# Substitutions in a minibinder against a bacterial deaminase

A glutamine, set in a strand whose backbone is open to pairing, lies at the heart of this site on bacterial 2-iminobutanoate/2-iminopropanoate deaminase. All structures and binding effects here are computed predictions, not experimental measurements.

Target sequence: MAQSRDIERIQVTTAPSAVAPYAHAVRAGDFYFITGQMPIDPQTNEYVTGDAAAQTARVLENLKIVLASCNLTLSDVVSARVFLTDMRDFEAVNNVYQSYFASALPARTCVAVTGLAGGADVEIDLIAYSPGAY

Starting binder, 75 residues: SRAVMFVFNLRPGREVRVDDPKELVRELFARGIEDVNVVIRTDGEDPEQARLAKEIFAAVGALIRRLRREAAARR

This is the structural model for those sequences.
């Protein structure tokens, strides 16, 4: 009996194009590791203009696209990491974030970094959980 | 509205051509279906399949963006 490999690498054409070598999601067993999303308009593949609140909304909408491609929703998310370039944006980012995760809060880390790809002010990655058959 | 989703699973020994998902996308756009999502799944264990997955994703993504621009220009 051949050993089962329980990993899938998933690429999604309706999410923004990769700017680096990554998959949009990787499933390992019951867990989905969702690549960090940038505030990029998936229709034009250009970064959105706007403040941290607008960028956060675009990032979360991109994450929803990737989750939906895996037949998941935000309610399946168990961990989120929020990367900012300026902690003064913390409250504005949280207000938007809260509207997306209102009922099922994931575990979270939020930190400031010296910079993000493409000059973005916000990036978020997720881990989701979707138990399979036992 | 929700995108119409199609999944292409790449496995060793199974031939999937780059043109297969591209032909699908063109047909859907011709019928006025522009909210199309093509999802490519692979285990990543075969380097040739991994390279093919990247090729398909890049080509299909570029095609979808081009067709959407053309459709928007007609409106």
């Amino acid at each position: 009996m051949a050993q089962s490999r329980d990993i899938e690498r998933i690429q999604v054409t309706t999410a923004p194009s990769a700017v680096a070598p990554y998959a949009h999601a990787v499933r390992a067993g019951d867990f989905y590791f969702i690549t960090g999303q940038m505030p990029i308009d998936p229709q034009t593949n250009e970064y959105v203009t706007g403040d941290a609140a607008a960028q956060t909304a675009r990032v979360l909408e991109n994450l929803k696209i990737v989750l939906a491609s895996c037949n998941l929703t935000l309610s399946d998310v168990v961990s989120a990491r929020v990367f900012l370039t300026d902690m003064r944006d913390f409250e504005a980012v949280n207000n938007v974030y809260q509207s997306y995760f209102a009922s099922a809060l994931p575990a979270r880390t939020c930190v400031a970094v010296t910079g993000l790809a493409g000059g973005a002010d916000v990036e978020i990655d997720l881990i989701a959980y979707s138990p399979g058959a036992y | 509205s929700r995108a119409v989703m199609f999944v292409f699973n790449l496995r060793p020994g199974r031939e999937v051509r780059v043109d297969d998902p591209k032909e699908l996308v063109r047909e859907l756009f011709a019928r006025g279906i522009e909210d199309v999502n093509v999802v490519i799944r692979t285990d990543g264990e075969d380097p040739e399949q991994a390279r093919l997955a990247k090729e398909i994703f890049a080509a299909v993504g570029a095609l979808i963006r081009r067709l959407r621009r053309e459709a928007a220009a007609r409106r």

The binder's second strand pairs with that target strand: binder V38, I40 and T42 make backbone hydrogen bonds with target T13, Q11 and R9, respectively. The binder's second helix adds side-chain contacts. Each mutant is made from the template, the best design so far, and compared with it. Substitutions carry forward only where stated.

1. In which direction do M5->H, D43->Y and R68->H together push binding? Prediction: Downward. In the template, M5 on the first strand rests against target S69, loop residue D43 grazes target I7, and R68 on the second helix hydrogen-bonds to target Q43. The mutant has no reliable modelled placement, so its contacts are unknown and no single substitution can be blamed.

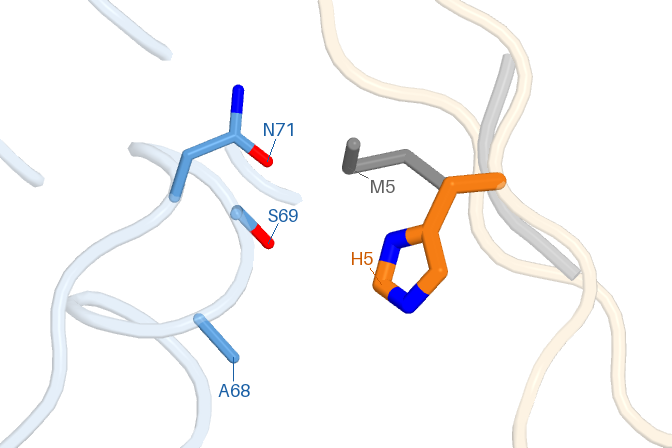
Binder M5->H is shown near target A68, S69 and N71, with the old side chain gray, the new one orange and target residues blue. In every panel, a dashed line is a polar contact in that particular model; the description keeps to bonds found in a majority of the models.

2. Do R41->Y, D43->A and E45->Q reduce the binder's affinity for the target? Prediction: Yes, they reduce it greatly. Strand residue R41 forms a salt bridge with target E8, and loop residue E45 forms one with target R5, while D43 makes little contact. Losing those charge pairs is a plausible cause, though the mutant's position is uncertain.

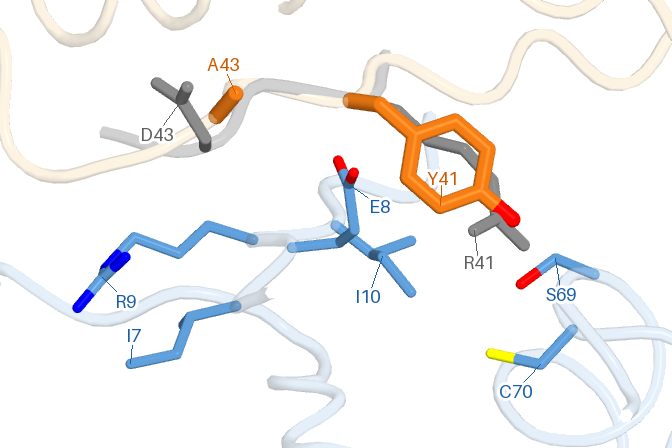
Binder R41->Y and D43->A are shown with target I7, E8, R9 and I10.

3. Which tag fits the R41->Y, D43->V, F57->V mutant: better, worse or tie? Prediction: Worse. Besides altering the loop and removing the charge facing target E8, it shrinks F57, a second-helix residue lying against target Q11, V12, T13 and H24. With no dependable complex, these effects cannot be separated.

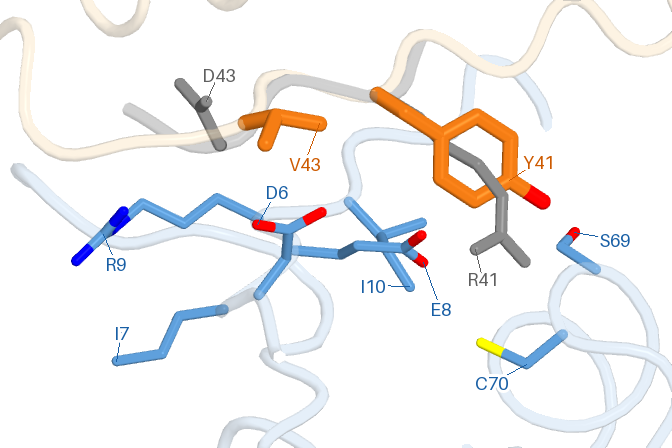
Binder R41->Y and D43->V appear beside target I7, E8, R9 and I10.

4. Does the G44->D mutant hold on to the target more tightly? Prediction: Seemingly not; its grip loosens. Loop residue G44 only brushes target R9. Aspartate might seem a natural partner for that arginine, but no trustworthy arrangement emerges. Perhaps the loop needs glycine's backbone freedom.

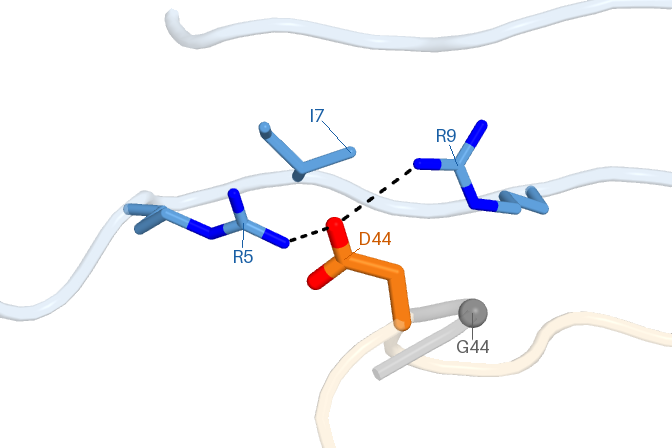
Binder G44->D is shown with target R5, I7 and R9.

5. Does R41->Q represent an improvement in binding? Prediction: No, a large regression. R41 lies against target I10 and pairs with target E8, despite the like charge of target R27 nearby. Glutamine is polar but neutral. The mutant cannot be placed reliably, but this lone substitution suggests that arginine's charge or reach matters.

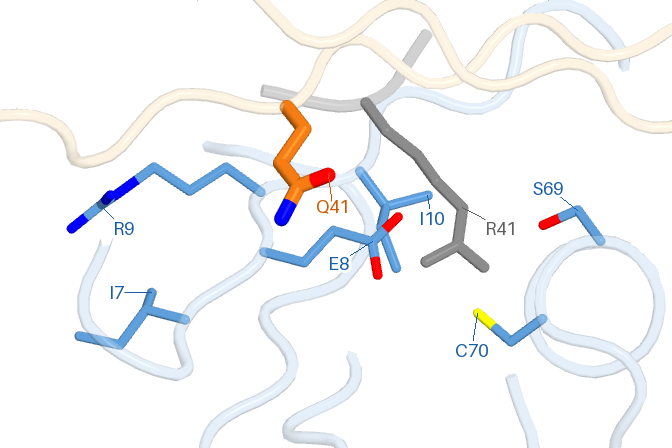
Binder R41->Q appears with target E8, R9 and I10.

6. In which direction does V39->Y push binding? Prediction: Steeply downward. V39 sits in the pairing strand, against target S69. The new contacts are unresolved, but a bulky ring may crowd this spot and hold the strands apart.

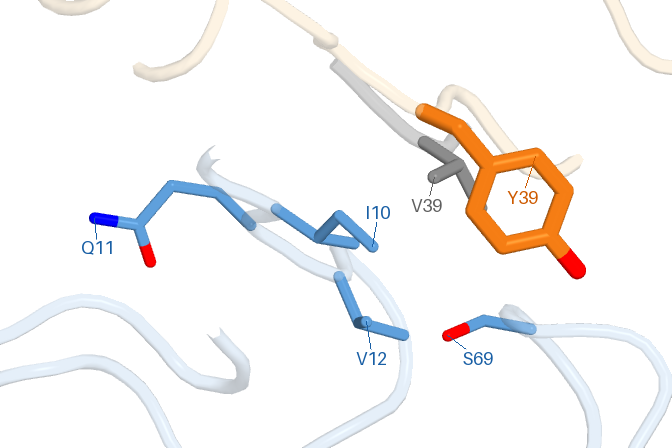
Binder V39->Y is shown with target I10, Q11, V12 and S69.

7. Does R68->M reduce the binder's affinity? Prediction: Yes, it reduces it. Methionine keeps much of arginine's length but cannot donate its side-chain hydrogen bond to target Q43. That loss, or the missing charge, may be responsible; the mutant's placement is too uncertain to tell.

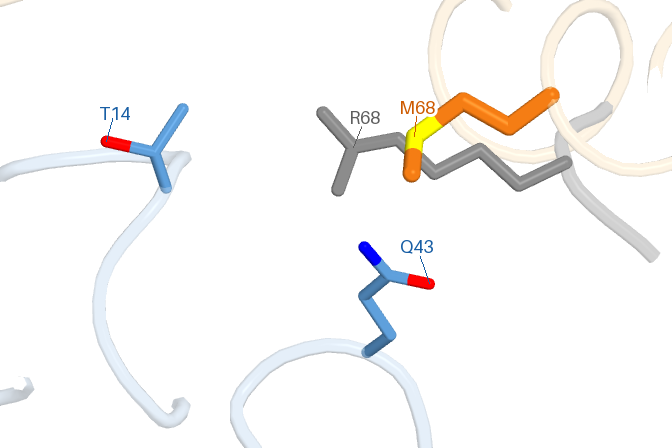
Binder R68->M appears beside target T14 and Q43.

8. Is the G44->I, F57->W, R65->Q mutant better, worse or tied? Prediction: Much worse. It replaces the flexible glycine near target R9, enlarges the ring facing target Q11 through T13, and shortens the second-helix residue that hydrogen-bonds to target S17. Any of these could hurt, and no credible complex distinguishes them.

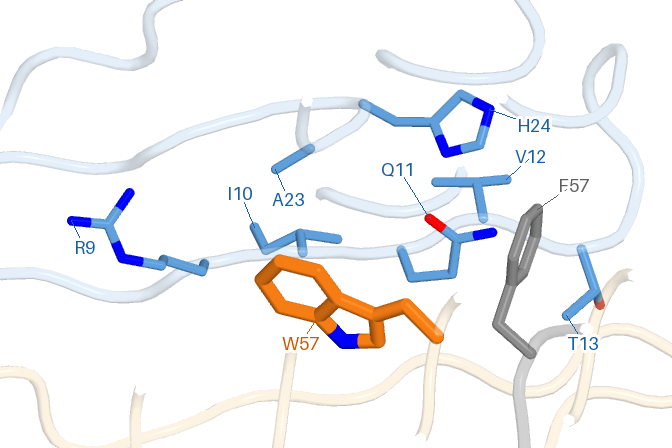
Binder F57->W is shown with target Q11, V12, T13 and H24.

9. Does the T42->Y mutant hold the target more tightly? Prediction: Seemingly yes. Tyrosine keeps the backbone hydrogen bond to target R9 and adds packing against that residue, a common pairing of aromatic ring and arginine. This apparently outweighs losses elsewhere: the packing of binder V38 and V60 against target T13, and the hydrogen bond from binder R68 to target Q43. This mutant becomes the template.

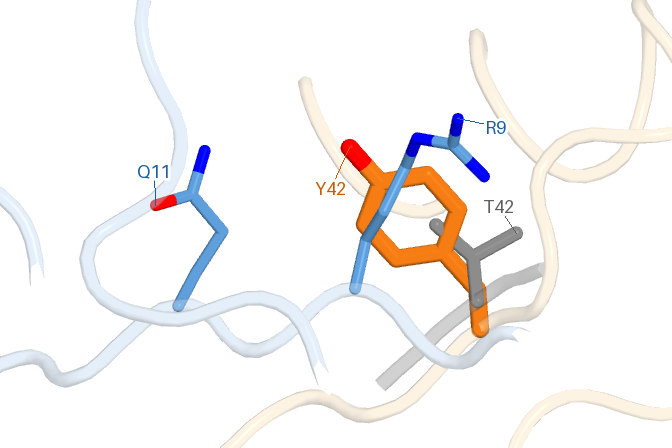
Binder T42->Y appears with target R9 and Q11.

10. Do R26->E, L28->E and K54->F together improve binding? Prediction: Yes, a large improvement. Positions 26 and 28, in the first helix, have no lasting target contact before or after. K54 in the second helix also has none, but F54 settles against target Q11. Binder I40 now presses on that glutamine too, and binder V38 and V60 regain their packing with target T13. The ring may fill out the interface, although its contribution is not isolated. All three substitutions enter the template.

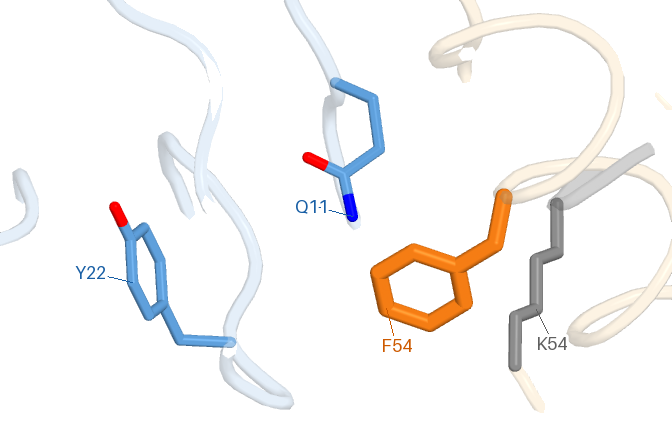
Binder K54->F is shown with target Q11 and Y22.

11. In which direction do R41->W, F54->I and R68->Y push binding? Prediction: Far downward. In the template, these residues meet target E8 and I10, target Q11, and target Q43, respectively. The mutant finds no convincing placement. Loss of the salt bridge would fit the R41->Q result, but the other substitutions may contribute.

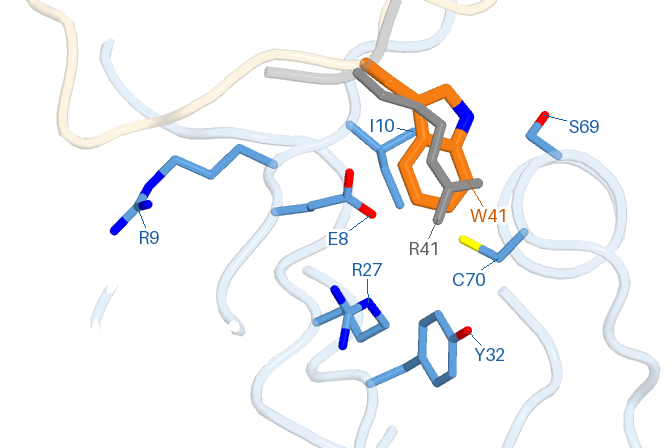
Binder R41->W appears with target E8, I10, R27 and Y32.

12. Does N9->D reduce affinity for the target? Prediction: Yes, it reduces it. N9 on the first strand skims target E8, whereas D9 makes no persistent contact, possibly because the acids repel. Binder R11 gains a salt bridge to target E8 but also replaces binder R41 as a like-charged neighbour of target R27. An added salt bridge need not bring a net gain.

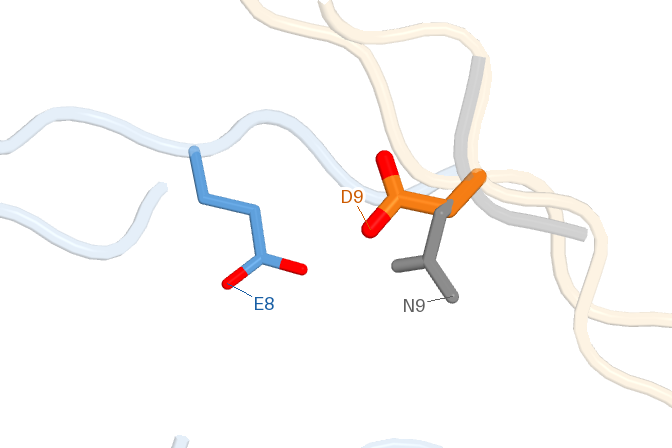
Binder N9->D is shown beside target E8.

13. Which tag suits the N9->M, N37->T, F57->Y mutant: better, worse or tie? Prediction: Worse, by a wide margin. Strand residue N37 hydrogen-bonds to target T13, T14 and S69, while threonine keeps only T14. M9 remains marginal, and Y57 retains the ring's contacts while adding a hydrogen bond to the backbone of target A18. Elsewhere, binder I64 loses target T14, and binder R65 loses hydrogen bonds to the backbone of target A15 and P42. The thinner polar network is a likely cause, though no substitution is tested alone.

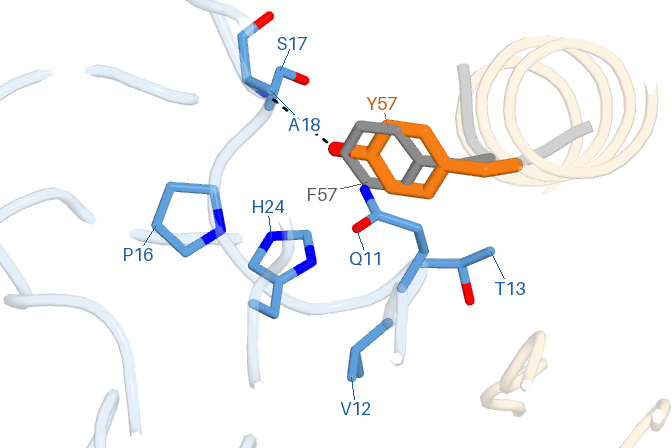
Binder F57->Y appears with target Q11, V12, T13, A18 and H24.

14. Does the R31->E mutant hold on more tightly? Prediction: Seemingly not; its grip loosens greatly. R31, in the first helix, has no stable target contact, and the mutant's placement is unsettled. The contacts do not explain this result.

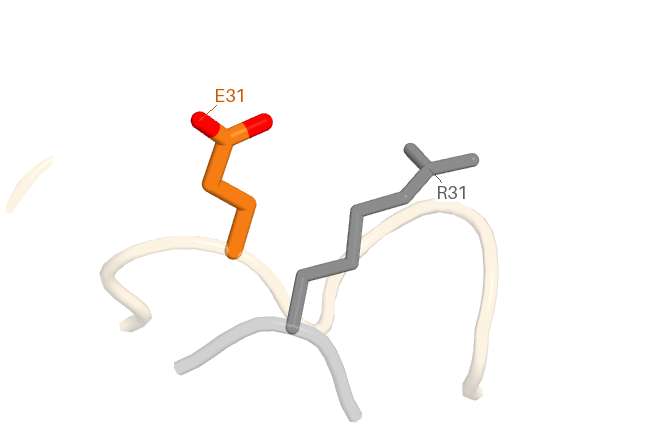
Binder R31->E is laid onto the template's pose, with no target residue close enough to draw.

15. Does F57->D represent an improvement in binding? Prediction: Yes, an improvement. Aspartate gives up the ring's contacts with target V12 and H24, stays against target Q11 and T13, and adds a hydrogen bond to Q11. A short hydrogen-bond acceptor appears to suit this polar patch. D57 joins the template.

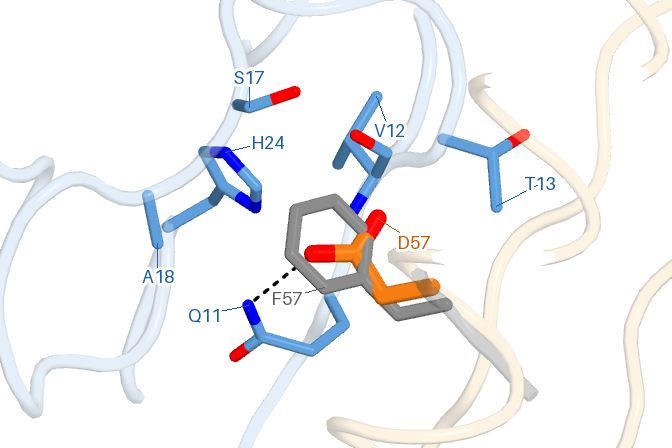
Binder F57->D is shown with target Q11, V12, T13 and H24.

16. In which direction does A53->L push binding? Prediction: Sharply downward. A53 on the second helix lightly contacts target Q11. Leucine makes no lasting contact, and binder M5 loses its packing with target S69. The extra bulk may shift how the binder sits, though these small contact changes hardly explain so large a drop.

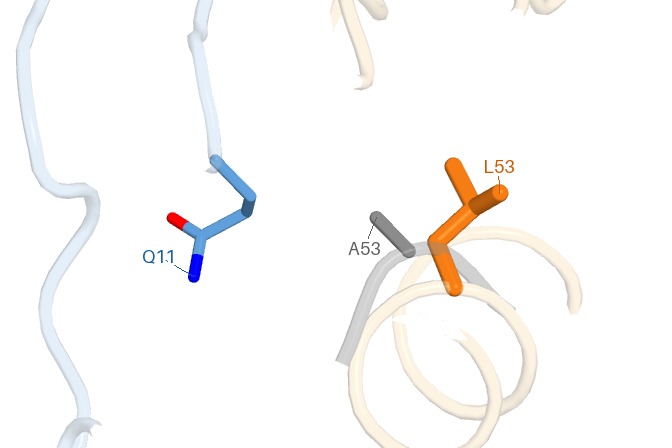
Binder A53->L appears beside target Q11.

17. Do D43->N, I64->M and R65->D reduce the binder's affinity? Prediction: Yes, greatly. N43 gains a backbone hydrogen bond with target R9. In the second helix, however, M64 trades isoleucine's packing against target T14 for a glancing contact with T13, while D65 loses the hydrogen bond to target S17 and most contact with target Q43. The helix losses probably outweigh the loop's gain.

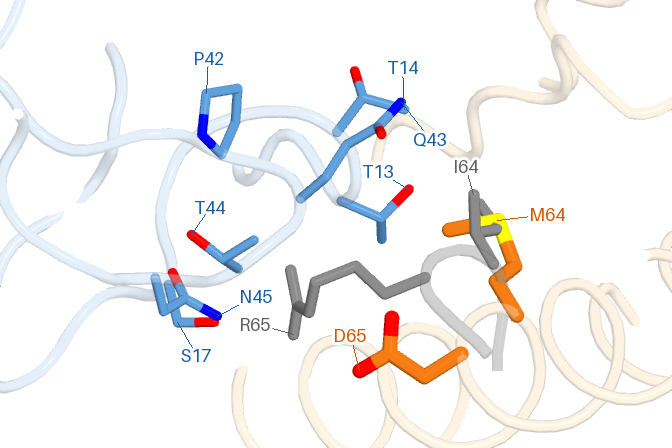
Binder R65->D and I64->M are shown with target T13, T14, S17 and Q43.

The best design overall is mutant 15, which carries R26->E, L28->E, T42->Y, K54->F and F57->D. It is predicted to bind far better than the starting binder, with a confidently modelled interface.

Final sequence: SRAVMFVFNLRPGREVRVDDPKELVEEEFARGIEDVNVVIRYDGEDPEQARLAFEIDAAVGALIRRLRREAAARR

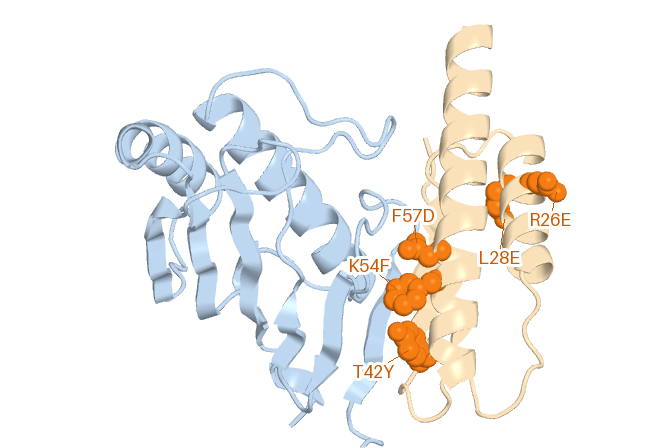
The whole final complex shows the target in pale blue and the binder in pale orange, with side chains that differ from the start as orange spheres.

The predictions favor a binder strand paired with target R9, Q11 and T13 through positions 42, 40 and 38. Along it, they favor asparagine at 37 for hydrogen bonds, a compact valine at 39 that joins binder M5 against target S69, arginine at 41 facing target E8, and an aromatic ring at 42 against target R9. On the second helix, the preferred design meets target Q11 with a ring at 54 and a short acceptor at 57, covers target T13 and T14 with nonpolar V60 and I64, and reaches target S17 and Q43 with R65.

The predictions disfavor replacing binder R41, adding bulk at 39 or 53, putting methionine at 68, and introducing acids at 9, 31 or 44. The support for N37, F54, I64 and R65 is less direct, since they change only alongside other positions.